The target is a heavy-metal-associated domain-containing protein from Bacilli, and the sequence used here may be just one domain of it.

Target sequence: MKTYRMTVRGMTCTGCEQHVARALGAIGAKLMDVSFQRGEAVFALPEDTDVDMARQAVQNAHYEPGDIFRLFLG

The binder is a nanobody, numbered sequentially along its chain, and it starts as: QLQLVESGGGLVQAGGSLRLSCTASGSFDEMGWFRQGPGKEREFVAYISRSSSFIYYADSVKGRFTISRDNAKNTLYLQMNSLKSEDTAVYYCAARDIYSKDRAVVWGKGTRVTVSS

Predicted complex (target, then binder):
């Protein structure tokens, strides 16, 4: 799996974190952290999953995705 | 040229503790520890973000190892408790150089940890 950090704007509470986590989980992501306070999500995707699916999942959940960085931990 | 230098490795009895340090020549973004045991592939140990707001451990060390960093000193730490023979490895510091053109990951030369039974 490949690990990413993505900016997520529009989260205001822990309920928003859960919504984002569920949306990313539906595309096969392993959630490692979601923070409305930092406006970001950290998740792992299967090797063959297009990272742009994560942007689409967050947009479809009515949040605004931003920059994605590949992390070196996996 | 940015560099990472590990220290604190040595010989320790099982159940003992060691604290590894990694001194960076400058400011780095994400940092982490990896290790390579005898005859094994290098494996992930622990990860810390620049602000220390996100920390992640390999399952094999969770609850026993603690990663931390001091950005004022450009130093990364690994506190290793309840050491097991399986923890015997060369431990490597890794960090992302945000000032390089490629934002490349830089590796240290490693420090050897031997856990005797």
């Amino acid at each position: 799996m490949k690990t990413y950090r993505m900016t997520v704007r529009g989260m205001t509470c822990t309920g928003c974190e859960q919504h984002v986590a569920r949306a990313l989980g539906a595309i096969g992501a392993k959630l490692m952290d979601v923070s409305f306070q930092r406006g970001e999500a950290v998740f792992a995707l299967p090797e063959d999953t297009d990272v742009d699916m994560a942007r689409q999942a967050v947009q479809n959940a009515h949040y605004e995705p931003g920059d994605i960085f590949r992390l070196f931990l996996g | 040229q940015l560099q990472l230098v590990e220290s604190g490795g040595g010989l320790v009895q099982a159940g003992g503790s060691l604290r590894l340090s990694c001194t960076a020549s400058g400011s780095f973004d994400e940092m982490g520890w990896f290790r390579q045991g005898p005859g094994k592939e290098r494996e992930f140990v622990a990860y810390i973000s620049r602000s220390s707001s996100f920390i992640y451990y390999a399952d094999s060390v969770k609850g026993r190892f603690t990663i931390s960093r001091d950005n004022a000193k450009n130093t990364l730490y690994l506190q290793m408790n309840s050491l097991k023979s399986e923890d015997t490895a060369v431990y490597y510091c890794a960090a992302r150089d945000i000032y390089s053109k490629d934002r490349a990951v830089v590796w240290g030369k490693g420090t050897r940890v031997t856990v005797s039974s």

The site combines target strand residues, including Met32, Asp33, Val42 and Arg70, with the loop residue Arg38 and a hydrophobic loop stretch, Leu71, Phe72 and Leu73. All structures and outcomes here come from computation, and none is measured in an assay. Each mutant is compared with the parent sequence, meaning the best design up to that point.

## Mutant 1: position 54

The binder receives isoleucine in place of Phe54, whose ring lies against target Met32, Asp33 and Val42. Predicted binding is reduced. The mutant has no reliable placement on the target, but a smaller, branched side chain plausibly covers this strand surface less well.

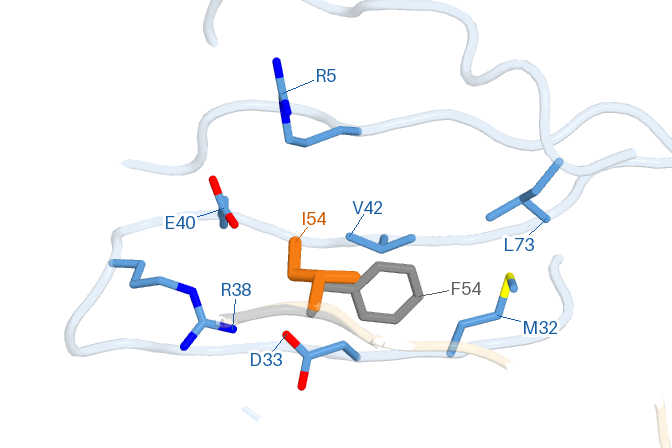
Isoleucine (orange) in place of binder Phe54 (gray), overlaid on the parent pose near target residues (blue) including Met32, Asp33 and Val42. Each close-up shows one of several predicted models, with close polar atoms joined by dashes; the description keeps to bonds found in a majority of the models.

## Mutant 2: positions 29, 56 and 94

This mutant has tryptophan in place of Asp29, methionine in place of Tyr56 and tyrosine in place of Ala94. Tyr56 rests on target Met32 and Leu73, while Asp29 and Ala94 only graze target Arg5 and Phe72, respectively. The modelled interface deteriorates. No dependable complex emerges, and this comparison cannot separate the changes.

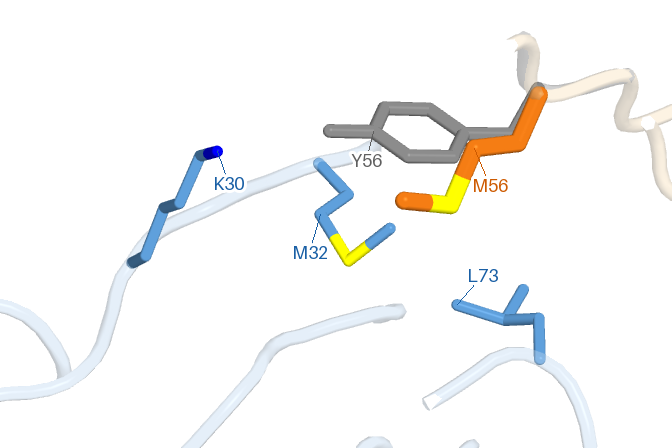
Methionine in place of Tyr56, overlaid on the parent pose near target Lys30, Met32 and Leu73.

## Mutant 3: positions 32, 54 and 96

Serine goes in place of Gly32, tyrosine in place of Phe54 and lysine in place of Arg96. Gly32 brushes target Phe72, Phe54 covers the target strands, and Arg96 hydrogen-bonds to the backbone of target Arg70. The combination is predicted to weaken binding. Its geometry is uncertain, though an added hydroxyl or the loss of arginine's guanidinium group could be costly.

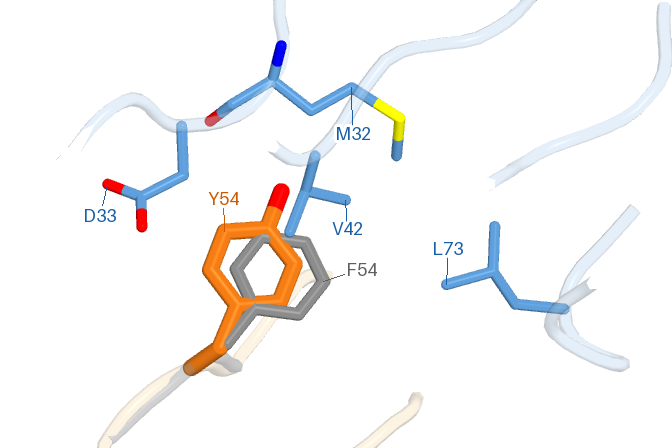
Tyrosine in place of Phe54, overlaid on the parent pose near target Met32, Asp33 and Val42.

## Mutant 4: position 56

Methionine in place of Tyr56 now appears alone, replacing the ring that meets target Met32 and Leu73. Predicted affinity is lower, with no well-defined binding mode. Methionine is hydrophobic too, so the patch may prefer tyrosine's broad, rigid shape.

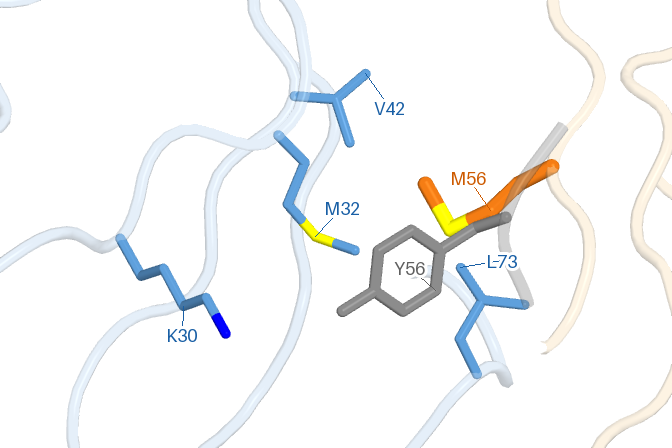
Methionine in place of Tyr56, with target Lys30, Met32, Val42 and Leu73.

## Mutant 5: position 30

The change is arginine in place of Glu30, which lies along target Leu71 and Phe72. Predicted binding is reduced. The new contacts cannot be read reliably, but a longer, positive side chain may be unwelcome near target Arg5 and Arg70.

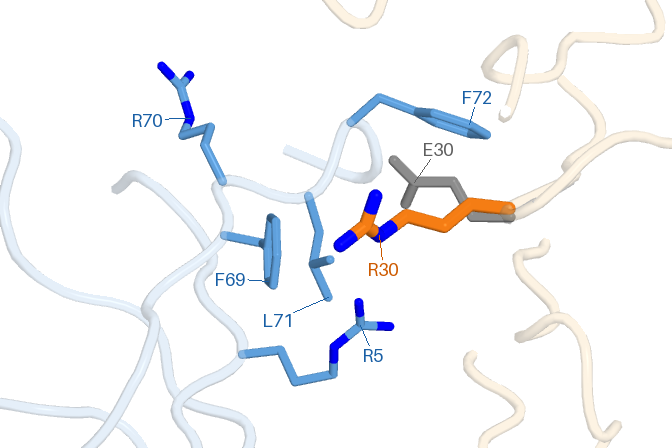
Arginine in place of Glu30, overlaid on the parent pose near target Arg5, Arg70, Leu71 and Phe72.

## Mutant 6: positions 30, 47 and 53

Here valine stands in place of Glu30, leucine in place of Tyr47 and aspartate in place of Ser53. Glu30 touches target Leu71 and Phe72, Tyr47 meets target Phe72 and Leu73, and Ser53 sits against target Arg38. The modelled interface deteriorates, leaving no clear pose. Smaller side chains around the hydrophobic loop are one possible cause.

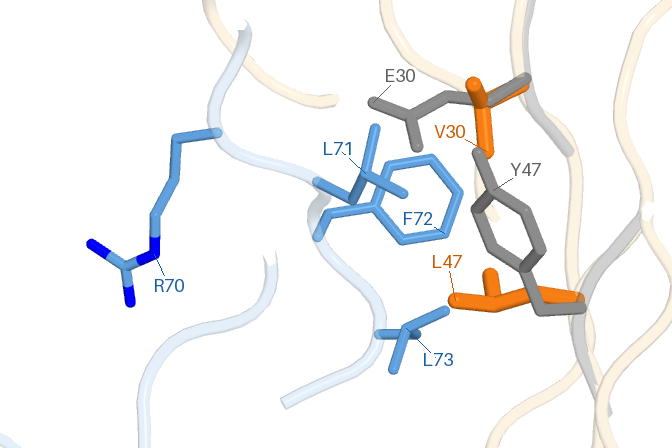
Leucine in place of Tyr47 and valine in place of Glu30, overlaid on the parent pose near target Arg70 to Leu73.

## Mutant 7: position 29

Proline comes in place of Asp29, which has only marginal contact with target Arg5. The change is predicted to weaken binding. No trustworthy structure shows why, although the binder loop may favor aspartate's polarity or backbone geometry.

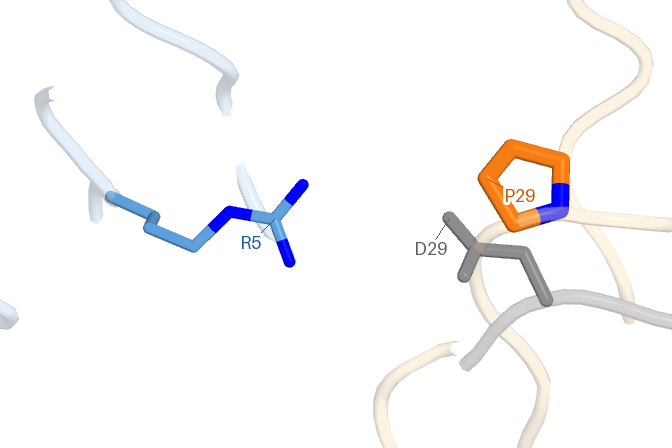
Proline in place of Asp29, with target Arg5.

## Mutant 8: position 94

The sole change is tyrosine in place of Ala94, a residue just within reach of target Phe72. Predicted affinity is lower. The binder's placement is unresolved, but a large ring could crowd the space that the target's phenylalanine occupies.

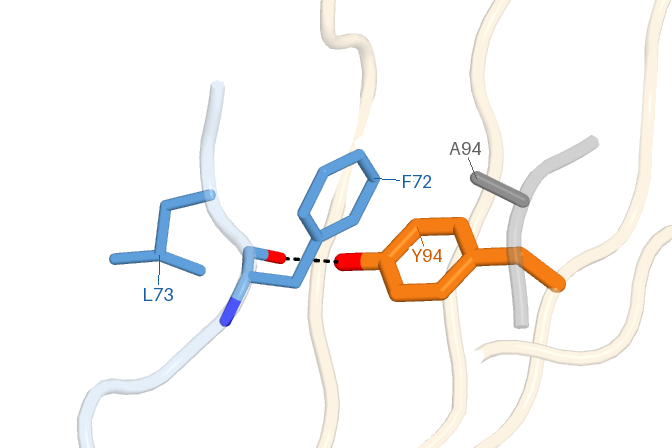
Tyrosine in place of Ala94, with target Phe72 and Leu73.

## Mutant 9: position 49

This mutant carries aspartate in place of Ser49, which has no consistent contact with the target. Predicted binding is improved, and Asp49 enters the parent sequence. The new carboxylate sits near target Glu40, while binder Glu30 gains a hydrogen bond to the backbone of target Phe72. Like charges ordinarily repel, so the local contact does not explain the gain, which may be indirect.

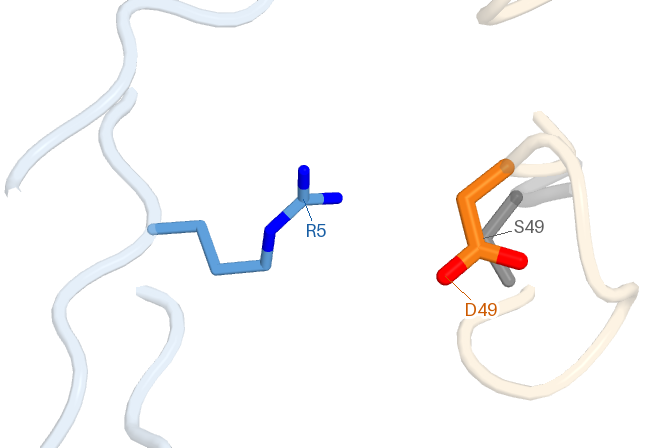
Aspartate in place of Ser49, with target Arg5.

## Mutant 10: positions 47, 96 and 103

The changes are phenylalanine in place of Tyr47, glutamine in place of Arg96 and lysine in place of Arg103. Tyr47 contacts target Phe72 and Leu73, Arg96 now leans on that same Phe72, and Arg103 skims target Phe69. Predicted affinity is much lower, and no convincing complex forms. Disturbing the surroundings of target Phe72 may be responsible, but no change is isolated.

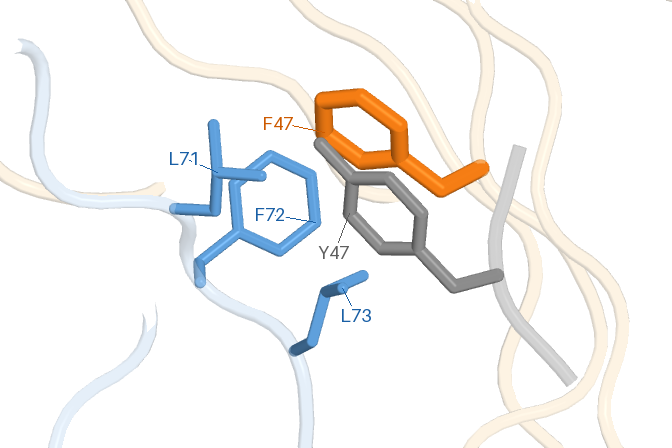
Phenylalanine in place of Tyr47, with target Leu71, Phe72 and Leu73.

## Mutant 11: positions 31, 47 and 53

Leucine goes in place of Met31, histidine in place of Tyr47 and threonine in place of Ser53. Met31 grazes target Phe72, Tyr47 rests on target Phe72 and Leu73, and Ser53 lies against target Arg38, hydrogen-bonding to it through the binder backbone. The modelled interface deteriorates sharply. The new contacts are uncertain, though a smaller, more polar ring may suit the hydrophobic loop poorly.

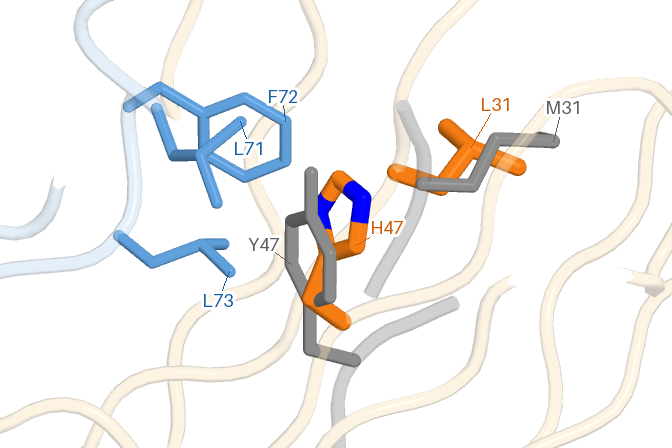
Histidine in place of Tyr47 and leucine in place of Met31, with target Leu71, Phe72 and Leu73.

## Mutant 12: position 29

Isoleucine stands in place of Asp29, which makes no lasting target contact in the parent sequence. Predicted binding is reduced. Yet Ile29 reaches target Phe69, and binder Arg96 regains its hydrogen bond to the backbone of target Arg70. These contacts do not explain the loss; as with proline, the binder loop may simply prefer aspartate.

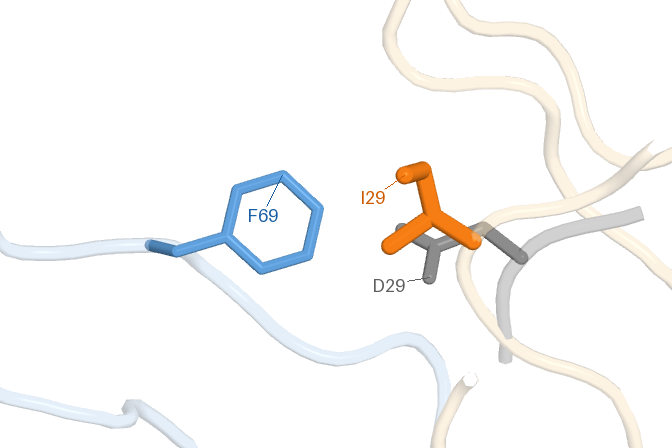
Isoleucine in place of Asp29, with target Phe69.

## Mutant 13: position 99

The binder takes arginine in place of Tyr99, a residue without a regular target partner. Predicted binding is essentially unchanged, and tyrosine stays. Arginine finds no steady partner either, which probably accounts for the tolerance.

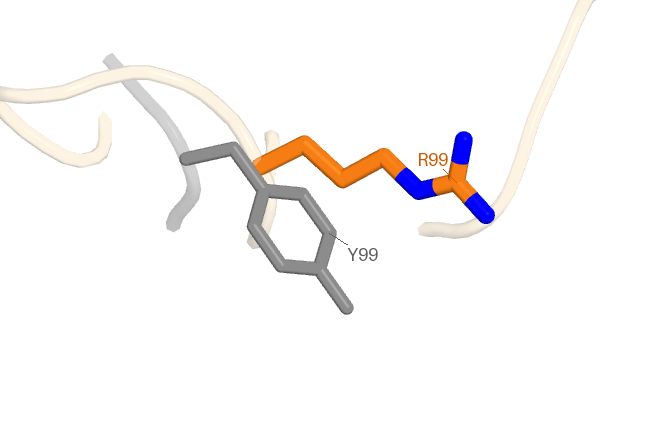
Arginine in place of Tyr99, with no target residue near enough to draw.

## Mutant 14: positions 51, 97 and 98

This mutant has leucine in place of Ser51, asparagine in place of Asp97 and phenylalanine in place of Ile98. None of the old residues touches the target consistently. Predicted affinity is much higher, and all three changes join the parent sequence.

Phe98 settles against target Arg5, Phe69 and Leu71, whereas Leu51 and Asn97 make no steady contact. Binder Phe54 extends to target Leu73, and hydrogen bonds link binder Arg96 to the target Arg70 backbone and binder Tyr99 to target Asp67. An aromatic ring suits both hydrophobic neighbors and arginine, so Phe98 is a plausible contributor, but the credit belongs to the set.

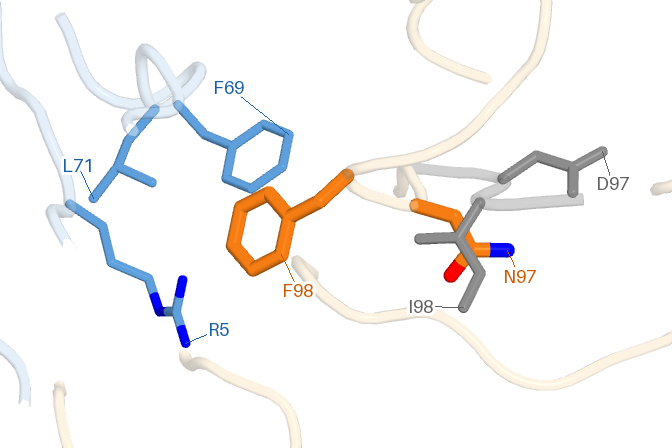
Phenylalanine in place of Ile98 and asparagine in place of Asp97, with the old binder overlaid on the new pose near target Arg5, Phe69 and Leu71.

## Mutant 15: threonine at position 98

Threonine comes in place of Phe98, the ring against target Arg5, Phe69 and Leu71. This is predicted to weaken binding greatly. Of those partners, Thr98 keeps only Phe69. Binder Phe54 and Tyr56 lose target Leu73, and binder Tyr99 loses its bond to target Asp67, although binder Asp49 gains a salt bridge with target Arg5. The ring seems to support the wider interface.

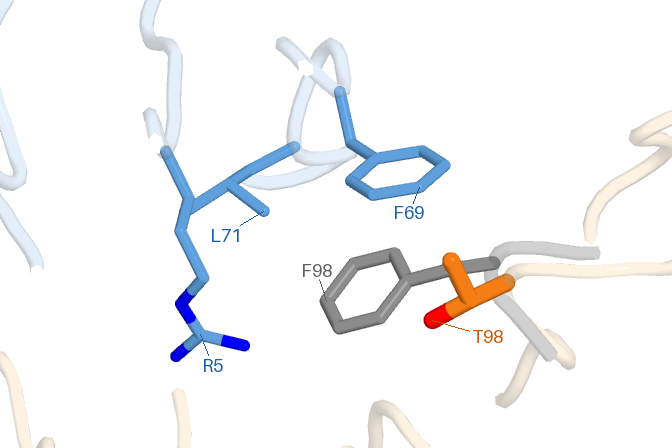
Threonine in place of Phe98, with target Arg5, Phe69 and Leu71.

## Mutant 16: glycine at position 98

Glycine in place of Phe98 removes the side chain that meets target Arg5, Phe69 and Leu71. Predicted binding is reduced. Gly98 scarcely reaches target Phe69, binder Tyr56 trades target Leu73 for a hydrogen bond to target Lys30, and binder Tyr99 loses its bond to target Asp67. Lost ring packing fits both replacements of Phe98, but size alone cannot explain why glycine costs less than threonine.

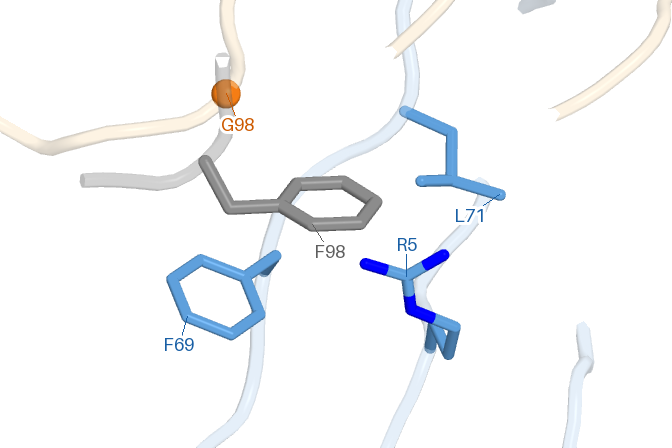
Glycine in place of Phe98, with target Arg5, Phe69 and Leu71.

## Mutant 17: positions 31, 53 and 95

The changes are valine in place of Met31, tyrosine in place of Ser53 and tyrosine in place of Ala95. Met31 and Ala95 lightly touch target Phe72, while Ser53 rests against target Arg38 and hydrogen-bonds to it. Predicted affinity is far lower, with no reliable pose. Crowding by either new ring is possible, though the individual effects are unknown.

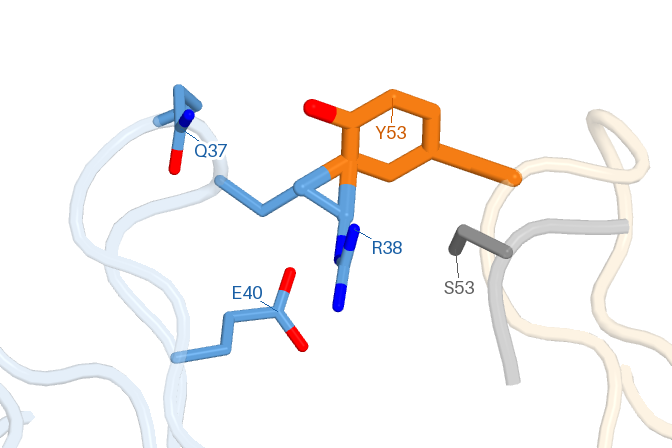
Tyrosine in place of Ser53, with target Gln37, Arg38 and Glu40.

## What the predictions favor

The best design is mutant 14, which carries Asp49, Leu51, Asn97 and Phe98. Its interface is modelled with confidence, and predicted binding is greatly improved over the start.

Final sequence: QLQLVESGGGLVQAGGSLRLSCTASGSFDEMGWFRQGPGKEREFVAYIDRLSSFIYYADSVKGRFTISRDNAKNTLYLQMNSLKSEDTAVYYCAARNFYSKDRAVVWGKGTRVTVSS

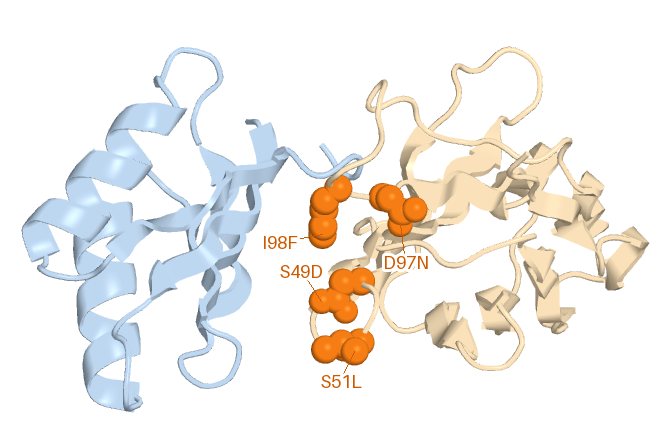
The final complex, with the target pale blue, the binder pale orange and side chains that differ from the start as orange spheres.

The predictions favor a largely aromatic surface around the target's Leu71 to Leu73 stretch, formed by binder Phe34, Phe44 and Tyr47 together with Glu30, Ala94, Arg96 and Val105. Of these, Phe34, Phe44 and Val105 are never varied, and Tyr47 and Arg96 change only in combinations. Single changes support rings at binder Phe54 and Tyr56, over target Met32 and Leu73, and at binder Phe98, against target Arg5, Phe69 and Leu71.

Hydrogen bonds complete the modelled interface, running from binder Glu30 and Arg96 to the target backbone, from Ser53 to target Arg38, and from Tyr99 to target Asp67. Aspartate is favored at binder positions 29 and 49 for reasons the contacts leave open. The predictions argue against replacing the binder's contacting rings with non-aromatic side chains, reversing the charge at position 30, or adding bulk at position 94 and, less certainly, at positions 53 and 95.